A binder for this site on a bacterial PadR-type transcription regulator had to fit a largely helical surface where aromatic, aliphatic and charged side chains lie close together. Covering nonpolar groups is generally favorable, but stripping water from neighboring charges is costly unless they receive polar partners in return.

Target sequence: MEPCILLLLSKGPSHGYGLLDDLEKQCGETPDVGNLYRTLRRMEKDGWVSSNWGTGENGPKKRVYELTDDGKEFLHSWAGGLEKNKELIDRFLEGFKKQFGREGDK

Starting minibinder, 67 residues: SYYMRRHMRYARRLLREVDSFIRRHRLGGAARAFLSYLRRRLREAKDDNDIAAVAQLAYIFLKIASQ

This is the structural model for those sequences.
């Protein structure tokens, strides 16, 4: 959940229920509201996100979350980790193909 | 510094959650071997990308297990 929250916030600041909707639509995650807010609190404590009350001018105040520089750095490292894991998968699959071929091998 | 690396703290938290899940559901030796593998990779990590890669494997385990 955390990496997807960071990716969503890389597109711009958002409120909690906006993130809940986007987690489902873009990440296939369906956390309950309590779990989402507990996770956001933990991420803020860790310095990955920050929050402020939105506008004090018109409409109801909403807590707005945004990505921090540390959160951006984590997101880049997460992508680097995906690349390392992809290399392991690719290496195994190449070895398998050399030994047994793919589905089209007779 | 090591203590200021948020990636290590996140990865360690996920490994504790994997351990807790294995204990609660009394999963067998294969799950224990997987956790031992992740712990070894975390000890051998040389950069934040290595740490993130371990965290990803733990994250995927927990995501599948919670279904």
């Amino acid at each position: 959940m955390e990496p997807c929250i960071l990716l969503l916030l890389s597109k711009g600041p958002s409120h909690g229920y906006g993130l809940l909707d986007d987690l489902e639509k873009q990440c296939g995650e369906t956390p309950d509201v309590g779990n989402l807010y507990r996770t956001l609190r933990r991420m803020e404590k860790d310095g990955w996100v920050s929050s402020n009350w939105g506008t004090g001018e018109n409409g109801p105040k909403k807590r707005v979350y945004e990505l921090t520089d540390d959160g951006k750095e984590f997101l880049h490292s997460w992508a680097g980790g995906l690349e390392k894991n992809k290399e392991l998968i690719d290496r195994f699959l190449e070895g398998f193909k050399k030994q047994f071929g793919r589905e089209g091998d007779k | 510094s090591y203590y200021m690396r948020r990636h290590m703290r996140y990865a360690r938290r996920l490994l504790r959650e994997v351990d807790s899940f294995i204990r609660r559901h009394r999963l067998g030796g294969a799950a224990r071997a997987f956790l031992s593998y992740l712990r070894r990779r975390l000890r051998e990590a040389k950069d934040d990308n290595d740490i993130a890669a371990v965290a990803q494997l733990a994250y995927i385990f927990l995501k599948i297990a919670s279904q």

Every structure and every effect on binding described here came from computation, with no experiment behind it. Each candidate was made from, and compared with, the best design up to that point, called the template. Substitutions always refer to the binder.

The first candidate, R9D/A55L, was predicted to bind worse than the starting design. It reversed a charge in helix 1 and enlarged a small side chain in helix 3. Neither design could be placed reliably on the target, so there were no contacts to explain the loss.

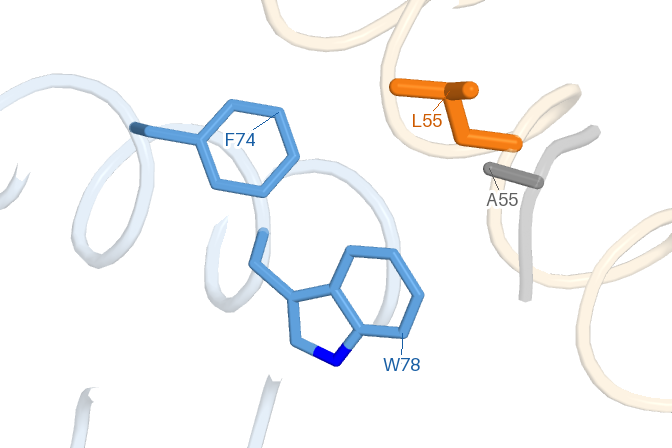
A55L, with the old side chain in gray, the new one in orange, and target Phe74 and Trp78 in blue. Here and below, any dashes link polar atoms that lie close in one sampled model; a bond that most other predictions lack is treated as absent in the text.

H7Y/A53Q left predicted affinity about the same. With a larger ring in helix 1 and a longer, polar side chain in helix 3, the binder still lacked a well-defined position on the target, and the pair was set aside.

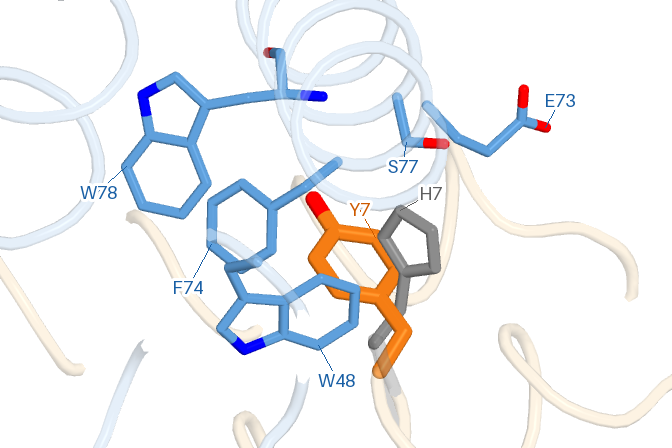
H7Y, shown with target Trp48, Glu73, Phe74, Ser77 and Trp78.

With R6K, computed binding barely moved. Unlike the template, this candidate had interpretable contacts: Lys6 in helix 1 formed a salt bridge with target Asp70 and a hydrogen bond to the backbone of target Asp46. Both suit an amine, but they brought no clear advantage, and the template stayed as it was.

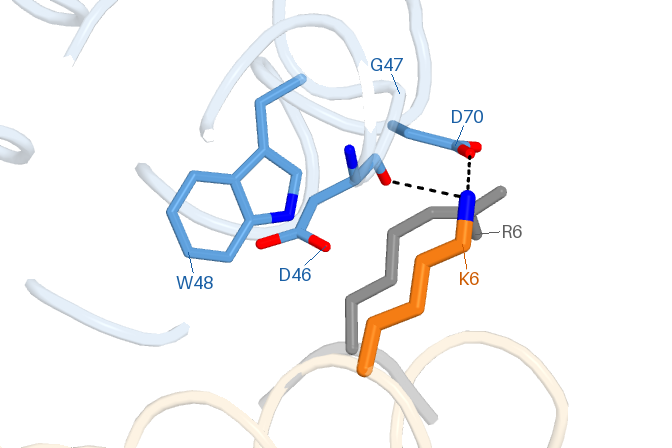
R6K beside target Asp46, Gly47, Trp48 and Asp70.

K63M also made no appreciable difference to predicted binding. The methionine removed a positive charge from helix 3 and found no consistent partner on the target. It was not kept.

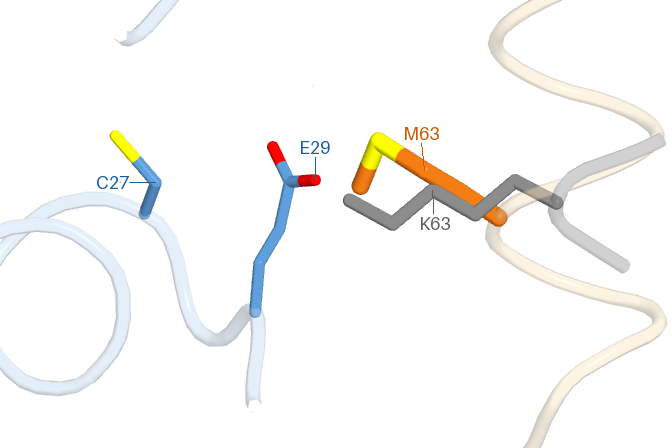
K63M with target Cys27 and Glu29.

A52L was predicted to boost binding. Where the alanine version had no dependable placement, Leu52 in helix 3 rested against target Phe74, Ser77 and Trp78. The larger hydrocarbon side chain probably anchored the helix by covering aromatic surface that a methyl group could not reach. This candidate became the template.

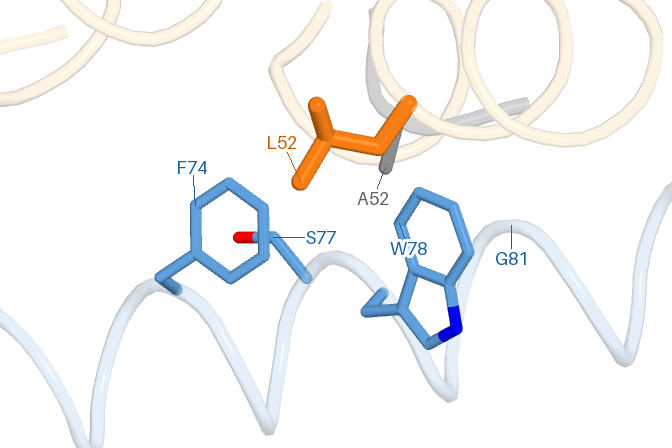
A52L alongside target Phe74, Ser77, Trp78 and Gly81.

Predicted affinity held steady with N49D. Near the start of helix 3, asparagine and aspartate both lay against target Gly80 and Lys84, and the new negative charge made no salt bridge with that lysine. Binder Arg6 picked up contact with target Asp46, but the template was not replaced.

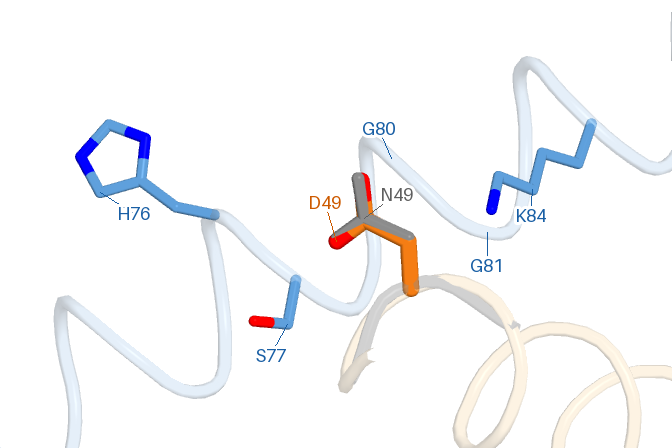
N49D near target Ser77, Gly80, Gly81 and Lys84.

For A55W/Q56T, predicted binding was far weaker. In the template, Ala55 had only grazed target Trp78, while Gln56 lay against target Trp78 and Leu82 and hydrogen-bonded to Asn85. The candidate could no longer be positioned reliably. A bulky indole may have crowded the interface, or the β-branched threonine may have disturbed helix 3; the two effects could not be separated.

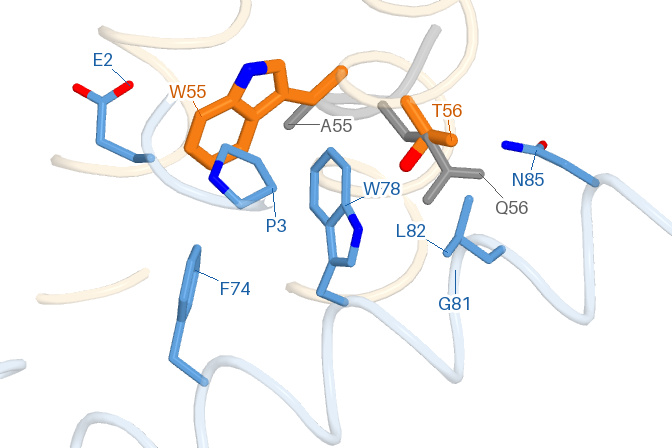
A55W/Q56T with target residues including Phe74, Trp78, Leu82 and Asn85.

Y3R was predicted to bind about as well as the template and was not adopted. Tyr3 in helix 1 had leaned on target Asp70 and Glu73, whereas arginine only brushed Glu73 despite its complementary charge. Other shifts may have compensated: binder Arg6 gained contact with target Asp46, and binder Asp48 no longer sat close to the like charge of target Glu73.

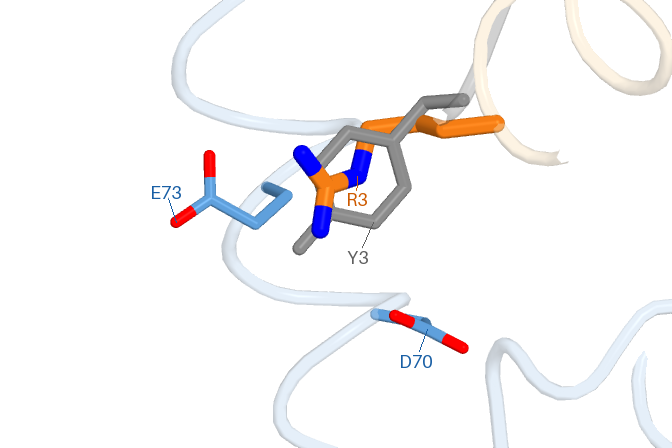
Y3R next to target Asp70 and Glu73.

N49T left computed binding essentially unchanged. Threonine kept the contacts with target Gly80 and Lys84, touched Ser77 and added a hydrogen bond to Lys84. Such a bond may be worth little when water can serve the lysine equally well. The template retained Asn49.

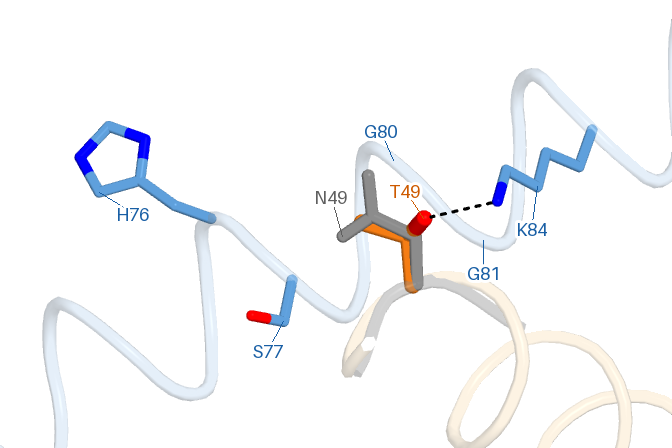
N49T, shown with target Ser77, Gly80 and Lys84.

Computed binding went down with R13N/D47K. Arg13 in helix 1 had formed a salt bridge with target Glu2 while lying against the similarly charged Arg42, and the binder's loop residue Asp47 had lightly touched target Lys84. The candidate had no well-defined placement. Losing the bridge and putting one lysine near another were both plausible causes.

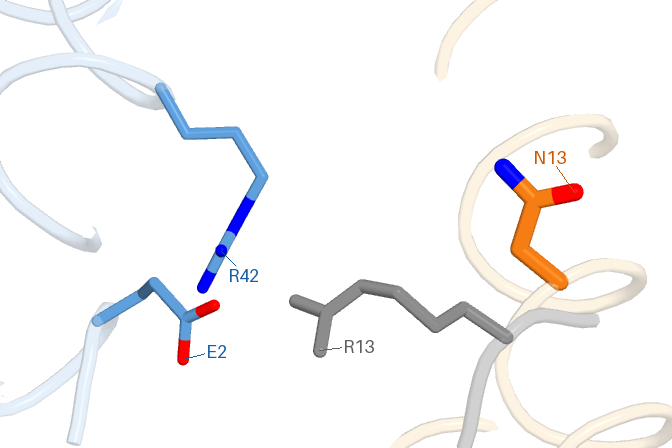
R13N beside target Glu2 and Arg42.

A55S was predicted to diminish binding. Although Ala55 made only glancing contact with target Trp78, adding a hydroxyl left the binder without a reliable position. The site may need a side chain that is both small and nonpolar, which would also fit the losses in the pairs containing leucine or tryptophan there.

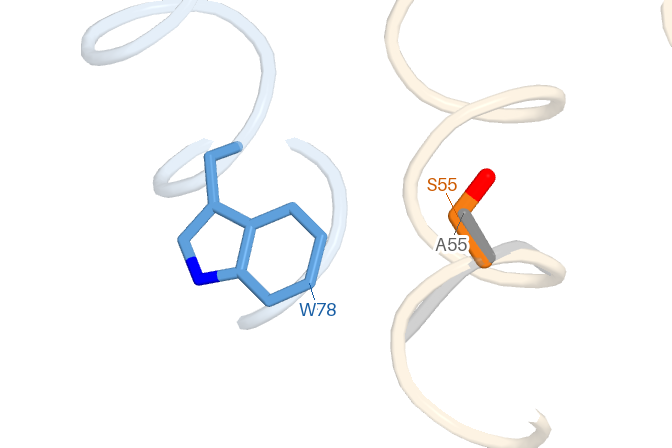
A55S with target Trp78.

L57Q/Y59I had little net effect on predicted affinity and was not carried forward. In helix 3, Gln57 exchanged leucine's packing against target Asn85 for a hydrogen bond. Ile59 still met target Trp78 but lacked tyrosine's hydrogen bonds to target Glu29 and the Met1 backbone. Among other shifts, binder Tyr2 and Tyr3 gained hydrogen bonds to target Asp70 while binder Arg9 lost its bridge to target Asp46, so gains and losses may have canceled.

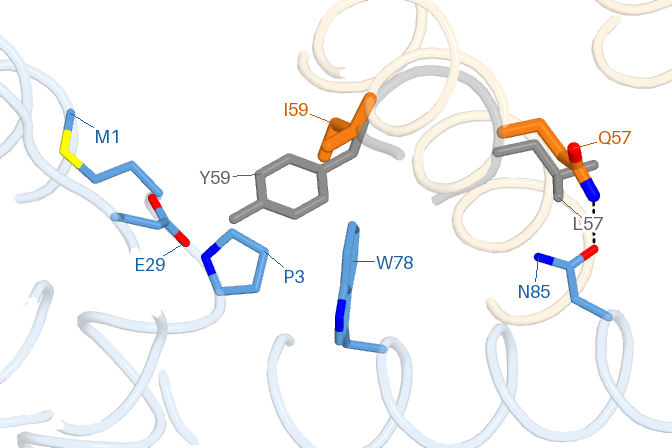
L57Q/Y59I with target Met1, Pro3, Glu29, Trp78 and Asn85.

After D48Q, predicted binding was much as before. Asp48 in helix 3 had been near the like charge of target Glu73; glutamine hydrogen-bonded to that residue and contacted target Ser77. Binder Tyr2, Tyr3 and His7 also gained hydrogen bonds. These favorable-looking contacts did not explain the flat result, and the template stood.

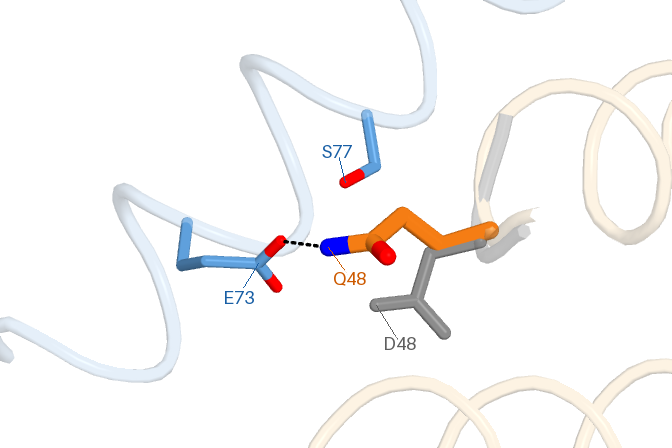
D48Q near target Glu73 and Ser77.

Predicted affinity was higher with Q56S. Serine preserved glutamine's contacts with target Trp78 and Leu82 and its hydrogen bond to Asn85. Binder Tyr10 now reached target Trp78, binder Lys63 bridged to target Glu29, and binder Asp48 was no longer close to target Glu73, although binder Tyr59 lost its bond to the target's Met1 backbone. The shorter side chain may have let the helices seat better. Q56S joined A52L in the template.

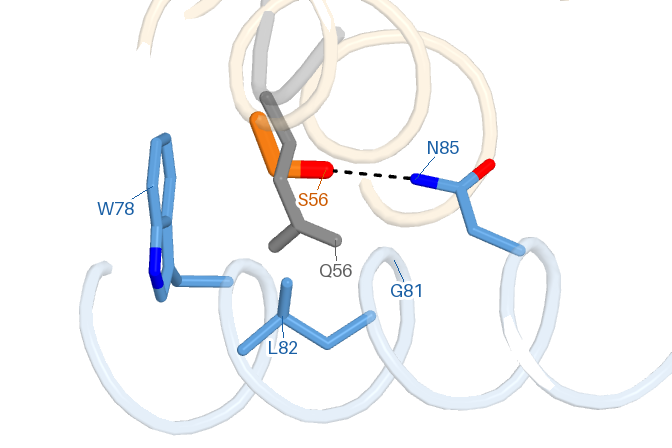
Q56S alongside target Trp78, Gly81, Leu82 and Asn85.

L52V was predicted to bind worse. Valine still touched target Ser77 and Trp78 but fell short of Phe74, and among several other rearrangements binder Ser56 lost contact with target Leu82. Together with the alanine result, this suggested that position 52 needed leucine's reach as well as its nonpolar character.

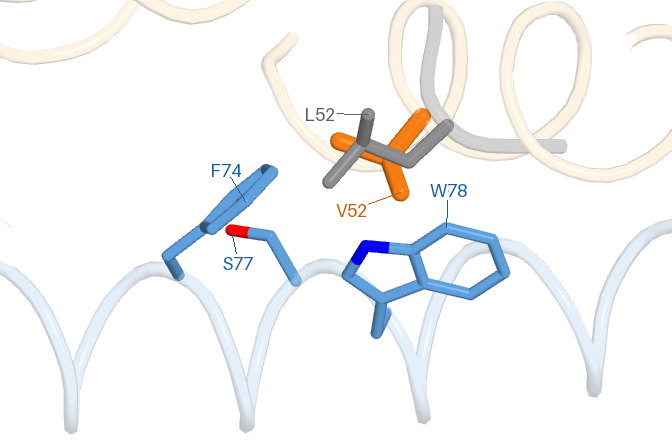
L52V with target Phe74, Ser77 and Trp78.

Y3M/L57Y lowered predicted affinity. Binder Met3 kept tyrosine's contacts with target Asp70 and Glu73 and added Trp48, while Tyr57 lay against target Asn85 as leucine had. Binder Arg9 lost its bridge to target Asp46, but that had happened before without a net penalty, so the contacts offered no clear explanation.

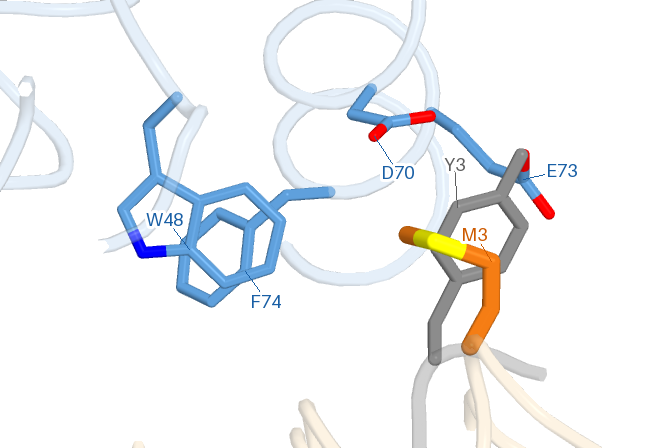
Y3M beside target Trp48, Asp70, Glu73 and Phe74.

With R6K/L14K, computed binding went up. Lys6 kept arginine's bonds to target Asp70 and the Asp46 backbone while shifting its packing from Asp46 to Trp48. Farther along helix 1, Leu14 had lacked a steady partner, whereas Lys14 took over the salt bridge to target Glu2 from binder Arg13. Binder Tyr2 also engaged target Asp70. The earlier neutral result for R6K pointed toward Lys14, but it came from a different template and could not settle the credit. Both substitutions were kept.

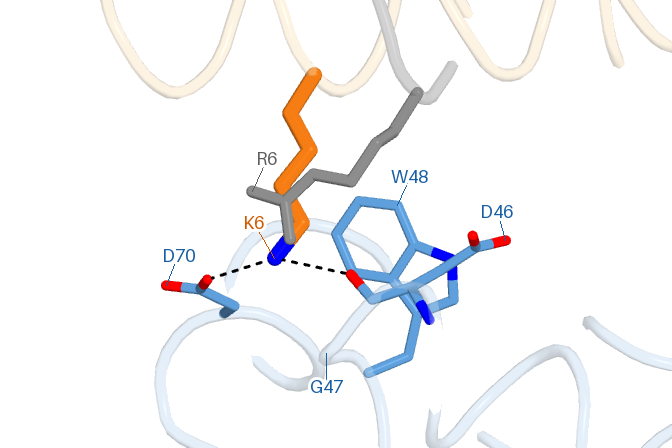
R6K, shown with target Asp46, Gly47, Trp48 and Asp70.

For D48N/N49D, predicted binding was stronger. Asp48 had skimmed target Ser77, and Asn48 lightly touched both Ser77 and Glu73. Asp49 kept the contacts with target Gly80 and Lys84, and binder His7 gained contact with target Glu73. Moving the negative charge away from Glu73 and toward Lys84 plausibly helped, though N49D alone and charge removal by D48Q had each been neutral on an earlier template. The pair was retained.

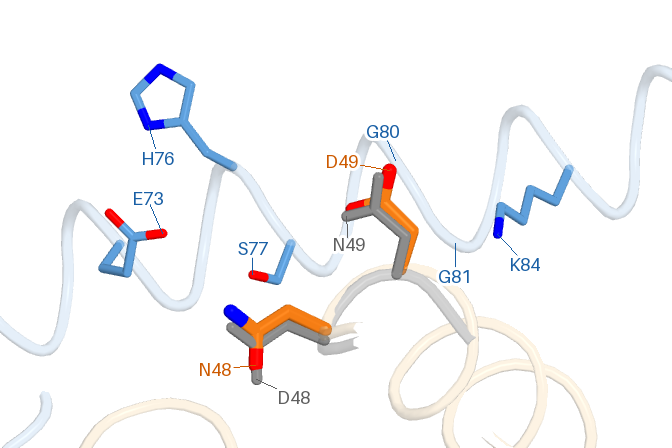
D48N/N49D with target Glu73, Ser77, Gly80 and Lys84.

That candidate was the best overall. It carried R6K/L14K/D48N/N49D/A52L/Q56S, had a confidently modelled interface, and was predicted to bind far better than the starting design.

Final sequence: SYYMRKHMRYARRKLREVDSFIRRHRLGGAARAFLSYLRRRLREAKDNDDILAVASLAYIFLKIASQ

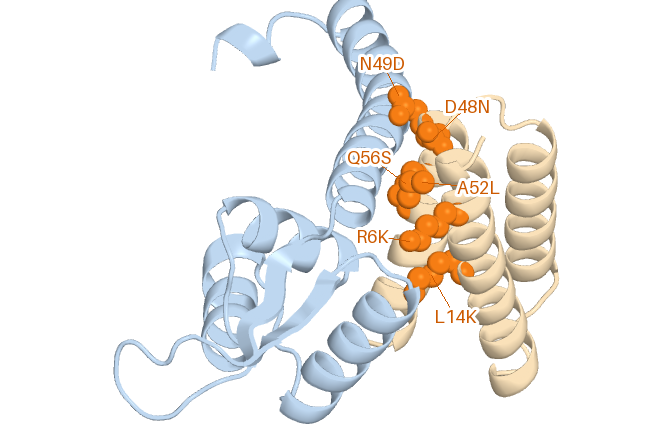
The whole final complex, with the target in pale blue, the binder in pale orange, and side chains that differ from the start as orange spheres.

The predictions favored a binder whose helix 3 fitted closely over target Phe74, Trp78 and Leu82. That meant leucine at position 52 to reach the aromatic rings, alanine at 55, and a small hydrogen-bonding serine at 56 facing target Asn85. Binder His7, Tyr10 and Tyr59 added further cover over the target's aromatic residues.

Around this center, the favored design matched charges: binder Lys6, Arg13, Lys14 and Lys63 paired with target Asp70, Asp46, Glu2 and Glu29, respectively. Binder Asp47, Asp49 and Asp50 gathered around target Lys84, with a neutral residue at 48 near target Glu73. The predictions argued against shortening Leu52 or making position 55 polar and, on the evidence of paired substitutions only, against bulk at 55 and the charge changes in R9D and R13N/D47K. Extra hydrogen bonds at positions 48 and 49 were not enough by themselves to raise predicted affinity.